The target is a polymerase nucleotidyl transferase domain-containing protein from Hyphomicrobiales, or possibly one domain of it. Its site combines a helical face rich in aromatic side chains with a neighbouring strand and loops.

Target sequence: MLQRQPDFPPLFELGFHHLSMEAIEDKCVNQFPLSSTRKLIMEGFRRFVERLADCGVDGEIWVDGSFTTEKIDPKDIDVVVRCDGTRYNADERYREIVNWVIENQKAELKCDSYALLEYPEGHELHEEGGWWHAYWKVKWGFSREEDPKGIVVVKLEGEPK

Starting minibinder, 94 residues: GKAKKYTVNLDDYESGLRKPADGRHEYRVSPVVLDFEDDDGEVREVEILVFVNVDEEDLPVEDREVVAFNSNDPGVLVVGVKLLSEDIVELKLR

A model of the two together, with the target as the first chain:
Amino acid sequence: MLQRQPDFPPLFELGFHHLSMEAIEDKCVNQFPLSSTRKLIMEGFRRFVERLADCGVDGEIWVDGSFTTEKIDPKDIDVVVRCDGTRYNADERYREIVNWVIENQKAELKCDSYALLEYPEGHELHEEGGWWHAYWKVKWGFSREEDPKGIVVVKLEGEPK
Amino acid sequence: GKAKKYTVNLDDYESGLRKPADGRHEYRVSPVVLDFEDDDGEVREVEILVFVNVDEEDLPVEDREVVAFNSNDPGVLVVGVKLLSEDIVELKLR
């Protein structure tokens, strides 16, 4: 039976922590001068965010994983992009960029990326979208050993080209 | 408050397979219904959605992803979930 690697202490207490990209870099990169991975991960994450913004994606990006812990050399940054499900169904360009998130940008940008599609009240998928919203909140609000931890949130204000 | 433990067999509930939009993992989703007794002795029926990652069946049970939350009563919180075997889950509710 293989023994699981222990989780590292989280950098953020339980709850949602709304930070700018500069604040994330300060807390998760600049405070780790011995890290060999965090700068490259941050560069990839900035490009990830820029591409979403350039394509007109609005909403929130939820950030978690070992990048938000005291681990010196995380391999990537875990991200969930909250996406408009009605736009996804109706707008081919929006769907293409969301599908790019879903294809997972770990190899190219160090972003282990997921999409959360949400729908307005009254839509047939509203309830299931709510299930997946709660799923991510619960999954990332606790460590695998059930210790509470925070989720970092970046606001994404898309500027269509 | 004081968490109360419940051991449930997921085979007792009508489960379904669901795959989120990201397409990477499939989950067995089980709507567990149980009677929660609060500290005042009042009993409330709650529905707990239990998600088990079915792509991880090759891992030891303790390493498989399981996520659970209350779907119908915001006053009852799931504060712990543990997969004890392939179908047996321990829930801690408060």

All structures and binding outcomes described here came from computational prediction, and none was measured. Each design was made from, and compared with, the best one so far, called the reference.

## Design 1: D22G

Binder D22, a loop residue, packed against target I102 before its replacement with glycine. Computed binding went up, and this design became the reference. G22 formed a backbone-to-backbone hydrogen bond with A115 in the target's strand. Glycine has no side chain and allows unusual backbone angles, which probably let the loop approach the strand.

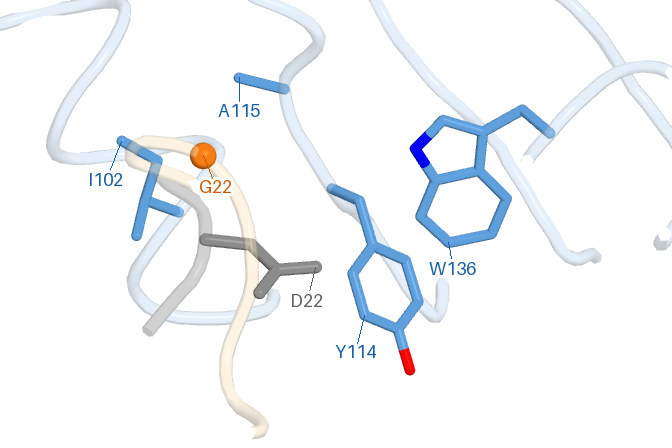
D22G near target I102, Y114, A115 and W136, with the old side chain in gray, the new one in orange and target residues in blue. Throughout, dashed lines are the polar contacts of just the one model drawn; the discussion ignores those that don't recur across predictions.

## Design 2: G23M/V29I

Binder G23, next along the loop, only grazed target I102, Y114 and A115, while V29, in strand 3, rested on target W131. The two replacements were expected to enhance affinity, and both were carried into the new reference.

M23 packed against target W132, Y135 and W136, I29 lay on W132, and binder A21 gained contact with target Y88. Methionine's flexible, nonpolar chain suits aromatic rings and plausibly filled space that glycine had left empty, although neither replacement was tested alone.

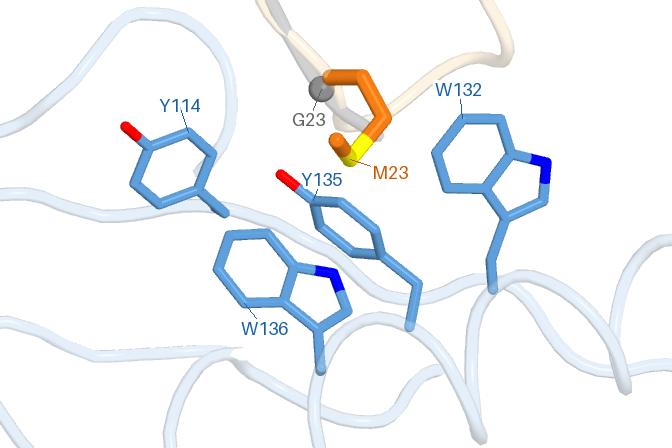
G23M beside target Y114, W132, Y135 and W136.

## Design 3: D63P

Binder D63 sat in another loop, in marginal contact with target Q3 and R4. With proline there, computed binding went down. P63 had no lasting target contact, though binder V67 gained one with target K139. Proline may have constrained the loop unfavourably, or the lost negative charge near target R4 may have mattered.

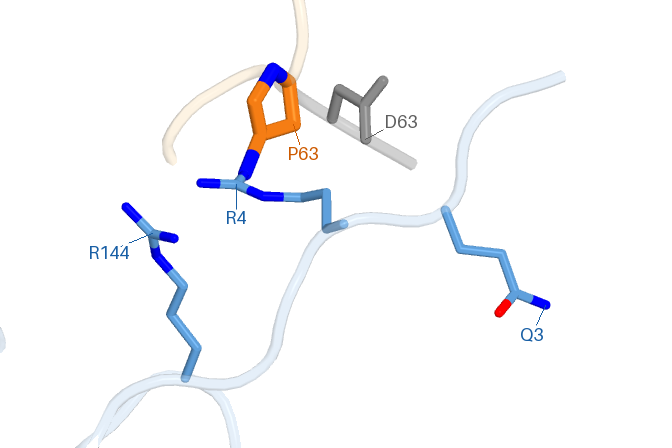
D63P with target Q3, R4 and R144.

## Design 4: A21P/N70V

Binder A21 packed on target Y88 from its loop, and N70, in strand 5, had no stable target contact. Computed binding fell sharply for the pair.

P21 still met target Y88 and V70 stayed off the interface, but the binder shifted. Its E65 lost a hydrogen bond to target Y135 and a salt bridge to K139, and its V67 left Y135. New contacts with target E146, F142 and Y135, from binder V67, F69 and I88 respectively, apparently did not compensate. Either replacement could have caused the shift.

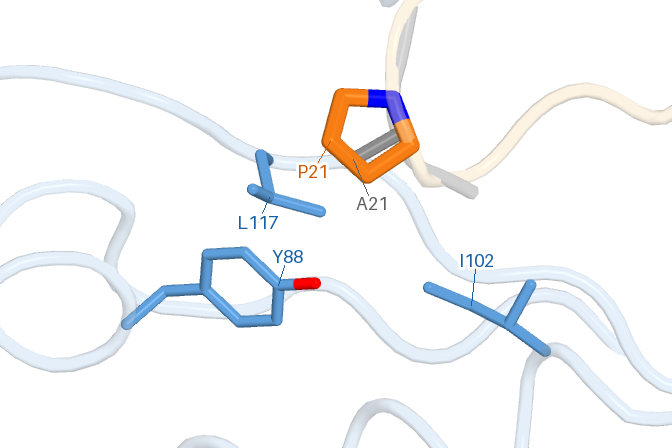
A21P near target Y88, I102 and L117.

## Design 5: L77V

Binder L77, in strand 6, did not engage the target. Shortening it to valine left computed binding about the same, so the reference stood. V77 made no steady contact either, consistent with a mild change away from the interface.

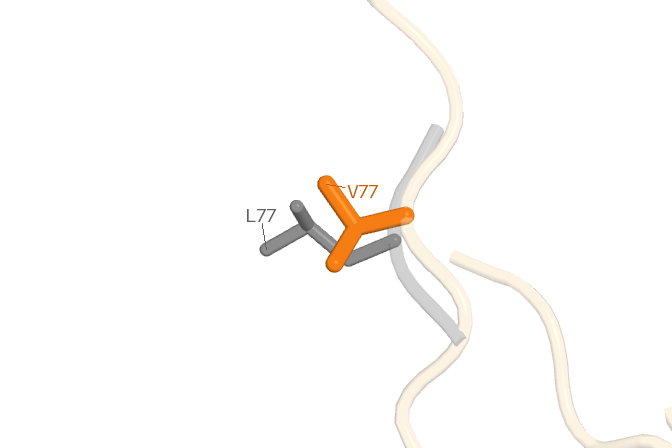
L77V, with no target residue close enough to be drawn.

## Design 6: A21P/D38P

The replacement of binder A21, which lay against target Y88, was now paired with one at D38, a strand 3 residue without regular target contact. This combination was expected to reduce affinity.

P21 packed on target L117 and L125 instead of Y88, and P38 remained unengaged. Proline restricts the backbone and lacks the amide hydrogen used in strand pairing, so either position could have suffered. Both designs containing A21P lost ground, which cast suspicion on it without isolating its effect.

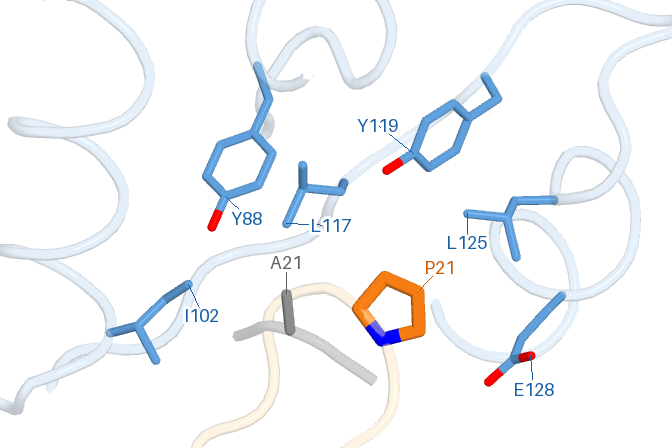
A21P among target Y88, I102, L117 and L125.

## Design 7: E65D

From its loop, binder E65 made a hydrogen bond to target Y135 and a salt bridge to K139. The shorter aspartate had little effect on computed binding and was not retained. D65 kept both interactions, suggesting that either acid could reach. Elsewhere, binder V67 gained packing on target K139, and binder R24 lost a hydrogen bond to target N104.

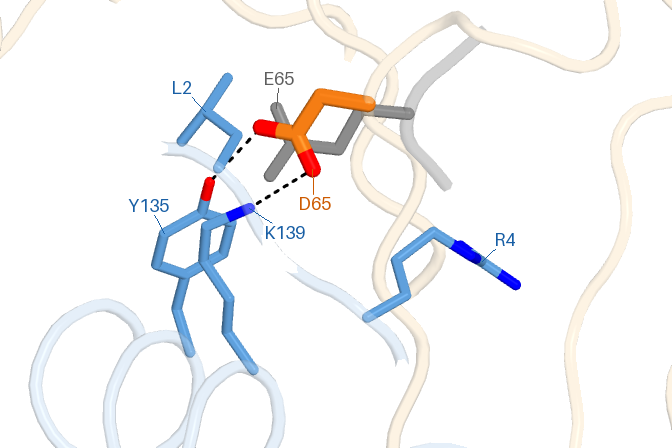
E65D with target R4, Y135 and K139.

## Design 8: L83I

Binder L83, in strand 6, had no persistent contact with the target. Isoleucine was expected to leave affinity essentially unchanged. It also stayed clear of the target, and its similar size and hydrophobicity probably made it an easy fit.

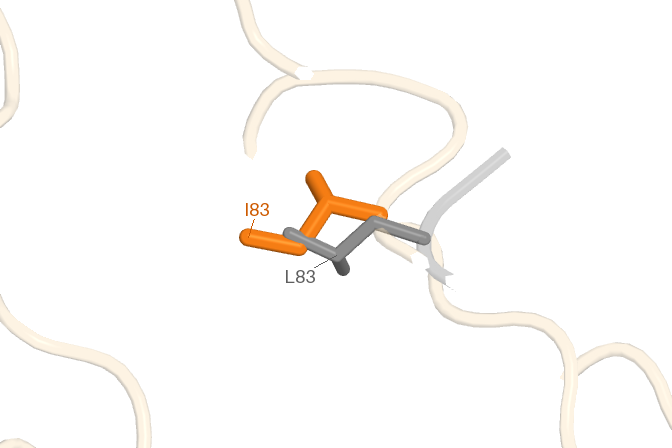
L83I, with no target residue within drawing range.

## Design 9: E65D/E86D

Two binder loop glutamates were shortened: E65, the partner of target Y135 and K139, and E86, which had no steady partner on the target. Computed binding held roughly level.

D65 preserved the hydrogen bond and salt bridge, and D86 stayed unengaged. Binder R24 lost its hydrogen bond to target N104 but gained packing on I102, while binder V67 picked up target K139. Keeping both charges likely limited the effect.

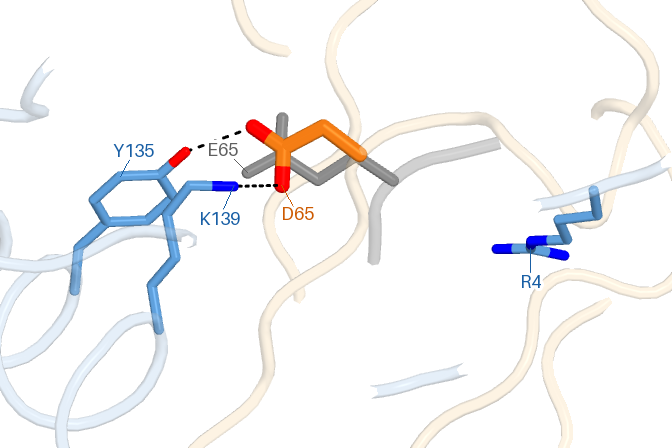
E65D near target R4, Y135 and K139.

## Design 10: V79A

Binder V79, in strand 6, only brushed target E146. Trimming it to alanine made no appreciable difference to computed binding. A79 brushed the same residue, so this peripheral contact probably contributed little.

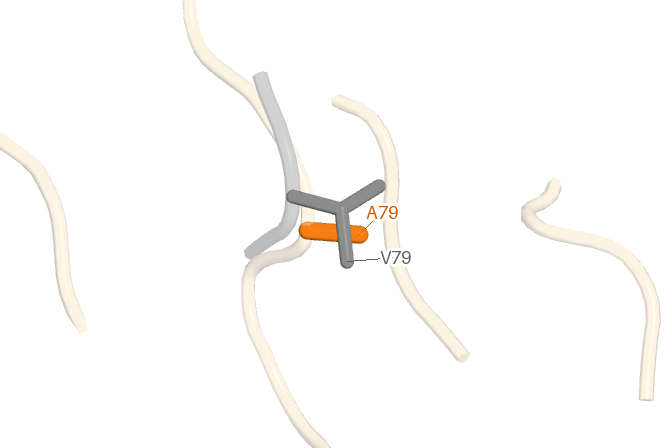
V79A, with no target residue near enough to appear.

## Design 11: E65D/I88T

Binder E65, bonded to target Y135 and K139, was replaced along with binder I88, a strand 7 residue lacking stable target contact. Predicted affinity stayed close to that of the reference.

D65 again kept both interactions, and T88 formed none. The changes at binder R24 and V67 repeated those of design 9. Across these designs, the carboxylate at binder position 65 seemed to work on either length of side chain.

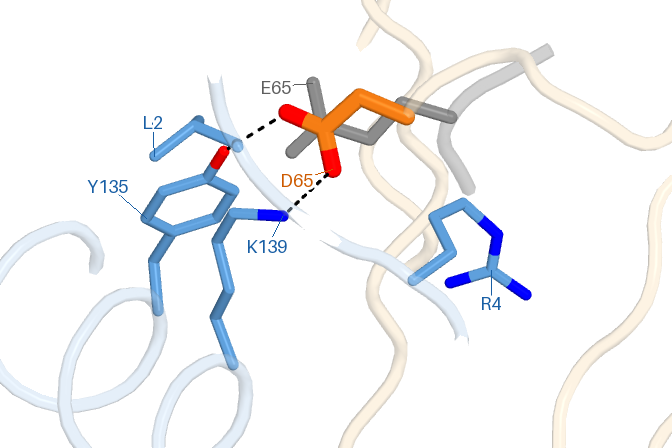
E65D alongside target R4, Y135 and K139.

## Design 12: M23F/R24I

Binder M23 packed on target W132, Y135 and W136. Its loop neighbour R24 packed against and hydrogen-bonded to target N104 and Y114, formed a salt bridge with D112, and hydrogen-bonded to the backbone of S113. Replacing both was expected to reduce affinity greatly.

F23 retained target Y135 and W136 but lost W132, I24 held no steady contact, and binder A21 left target Y88. Isoleucine's side chain cannot form hydrogen bonds, making the loss of arginine's network a likely cause, though the rigid phenylalanine may have contributed.

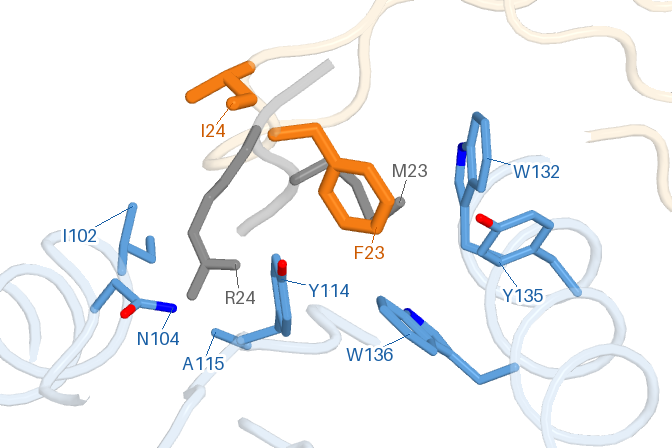
M23F/R24I with target N104, Y114, W132, Y135 and W136.

## Design 13: R18Y

Binder R18, in strand 2, formed a salt bridge with target E128. With tyrosine in its place, computed binding was about the same. Y18 packed on target E128 and W131, and binder D63 gained contact with target R4. The added packing may have offset the lost charge pair.

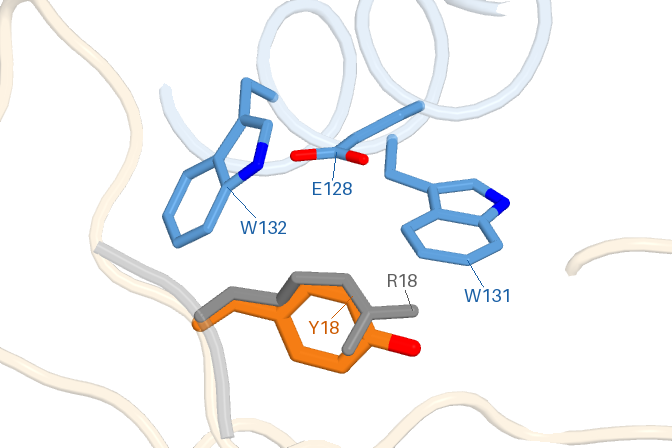
R18Y beside target E128, W131 and W132.

## Design 14: Y27F/F51V

Binder Y27, in strand 3, packed on target W132 and Y135 and hydrogen-bonded to the latter. Binder F51, in strand 4, lay against target W131, W132 and Y135. Computed binding changed little with both replaced, and the reference was kept.

F27 and V51 each still packed on target W132 and Y135, giving up the hydrogen bond and the W131 contact, respectively. Other contacts rearranged: binder R18 and M23 gained target W132 and Y114, for example, while binder A21 and F69 lost target Y88 and V138. The remaining nonpolar cover was apparently enough.

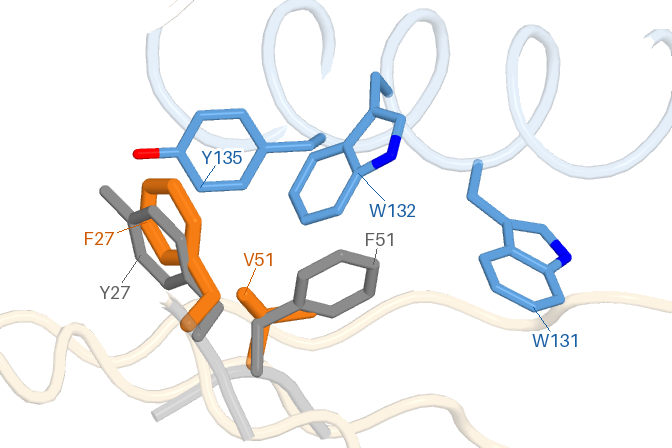
Y27F/F51V against target W131, W132 and Y135.

## Design 15: F51N/E56Q

Binder F51, resting on target W131, W132 and Y135, was replaced together with E56, a loop residue that just reached target R4. Computed binding dropped steeply, and the binder could not be placed on the target with confidence.

New contacts therefore could not be assigned. Valine had been tolerated at binder position 51, so polarity was a likelier problem than size alone: asparagine's amide is costly to bury among aromatic rings. A contribution from E56Q could not be excluded.

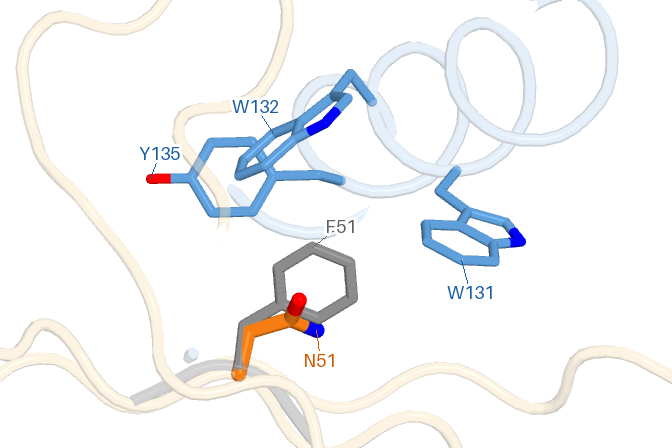
F51N, laid onto the reference's pose, with target W131, W132 and Y135.

## Design 16: R24Q/E62N

Binder R24 engaged target N104, D112, S113 and Y114, whereas the binder loop residue E62 had no lasting target contact. A large reduction in affinity was expected from this pair.

Q24 made only a hydrogen bond to the backbone of target I102, and N62 stayed unengaged. Binder A21 lost target Y88, and binder E65 lost its hydrogen bond to target Y135. Binder V67 gained target K139, but binder R64 came against the like-charged target R144. Polarity alone seemed insufficient at position 24, although E62N may have shared responsibility.

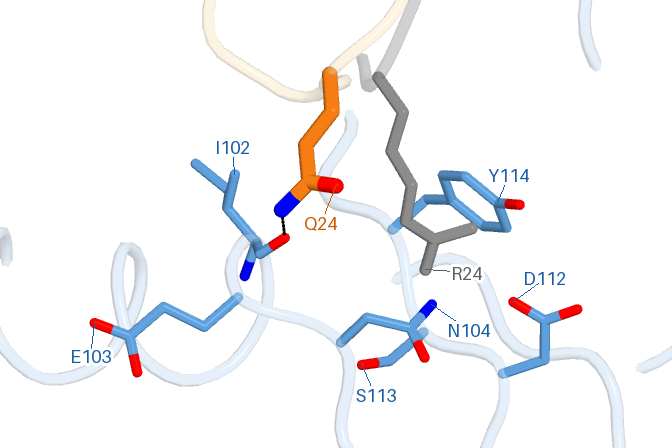
R24Q with target I102, N104, D112, S113 and Y114.

## Design 17: R24H

Binder R24, with its salt bridge to target D112 and its contacts with N104, S113 and Y114, was replaced by histidine alone. Computed binding remained near the reference level.

H24 packed on target N104 and Y114 and hydrogen-bonded to the backbones of I102 and S113. The salt bridge thus appeared dispensable. Like arginine, histidine offers a flat group that can both pack and donate hydrogen bonds, which may explain why it served.

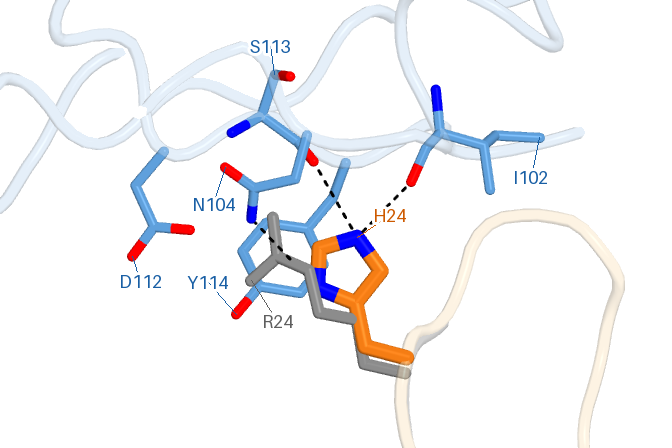
R24H among target I102, N104, D112, S113 and Y114.

## Design 18: R24L

Leucine was the sole replacement here, removing the arginine that linked binder position 24 to target N104, D112, S113 and Y114. Computed binding went down by a wide margin.

L24 retained only packing on target Y114. Nonpolar bulk apparently could not substitute for the polar network. Of the residues tried here, only arginine and histidine both reached the backbone of target S113 and packed on N104 and Y114.

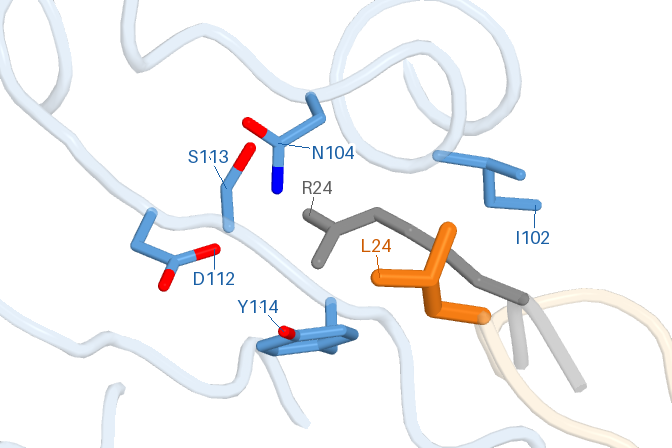
R24L near target I102, N104, D112, S113 and Y114.

## The final design and the target's preferences

The best design overall was design 2, carrying D22G/G23M/V29I. Its computed binding was far above that of the starting minibinder, and its interface was predicted with confidence.

Final sequence: GKAKKYTVNLDDYESGLRKPAGMRHEYRISPVVLDFEDDDGEVREVEILVFVNVDEEDLPVEDREVVAFNSNDPGVLVVGVKLLSEDIVELKLR

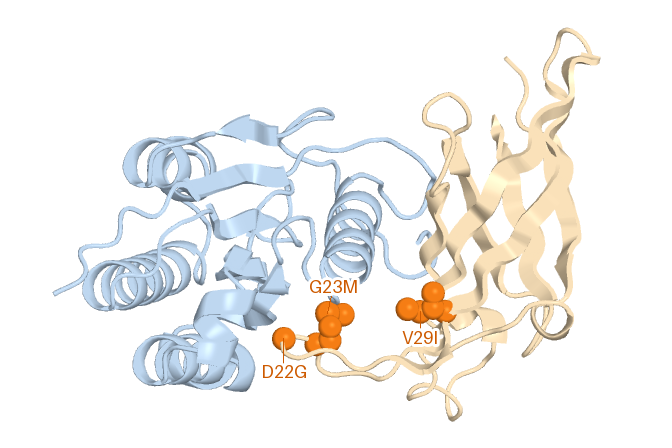
The final complex, with the target in pale blue, the binder in pale orange and side chains that differ from the start as orange spheres.

The predictions favored nonpolar cover over target W131, W132, A134, Y135, W136 and V138, supplied by binder P20, M23, Y27, I29, L49, F51, V67 and F69. Methionine at 23 and isoleucine at 29 helped as a pair, and phenylalanine at 27 with valine at 51 was tolerated.

Along the target's strand, they favored glycine at binder position 22, for backbone pairing with target A115, and arginine or histidine at 24, for packing combined with hydrogen bonding. Either acid suited binder position 65, opposite target Y135 and K139, and either arginine or tyrosine suited position 18, opposite target E128.

The predictions argued against leucine at binder position 24 and proline at 63. Isoleucine or glutamine at 24, asparagine at 51 and proline at 21 also looked best avoided, though each was tested only with a second replacement. Mild changes away from the interface brought no predicted gain.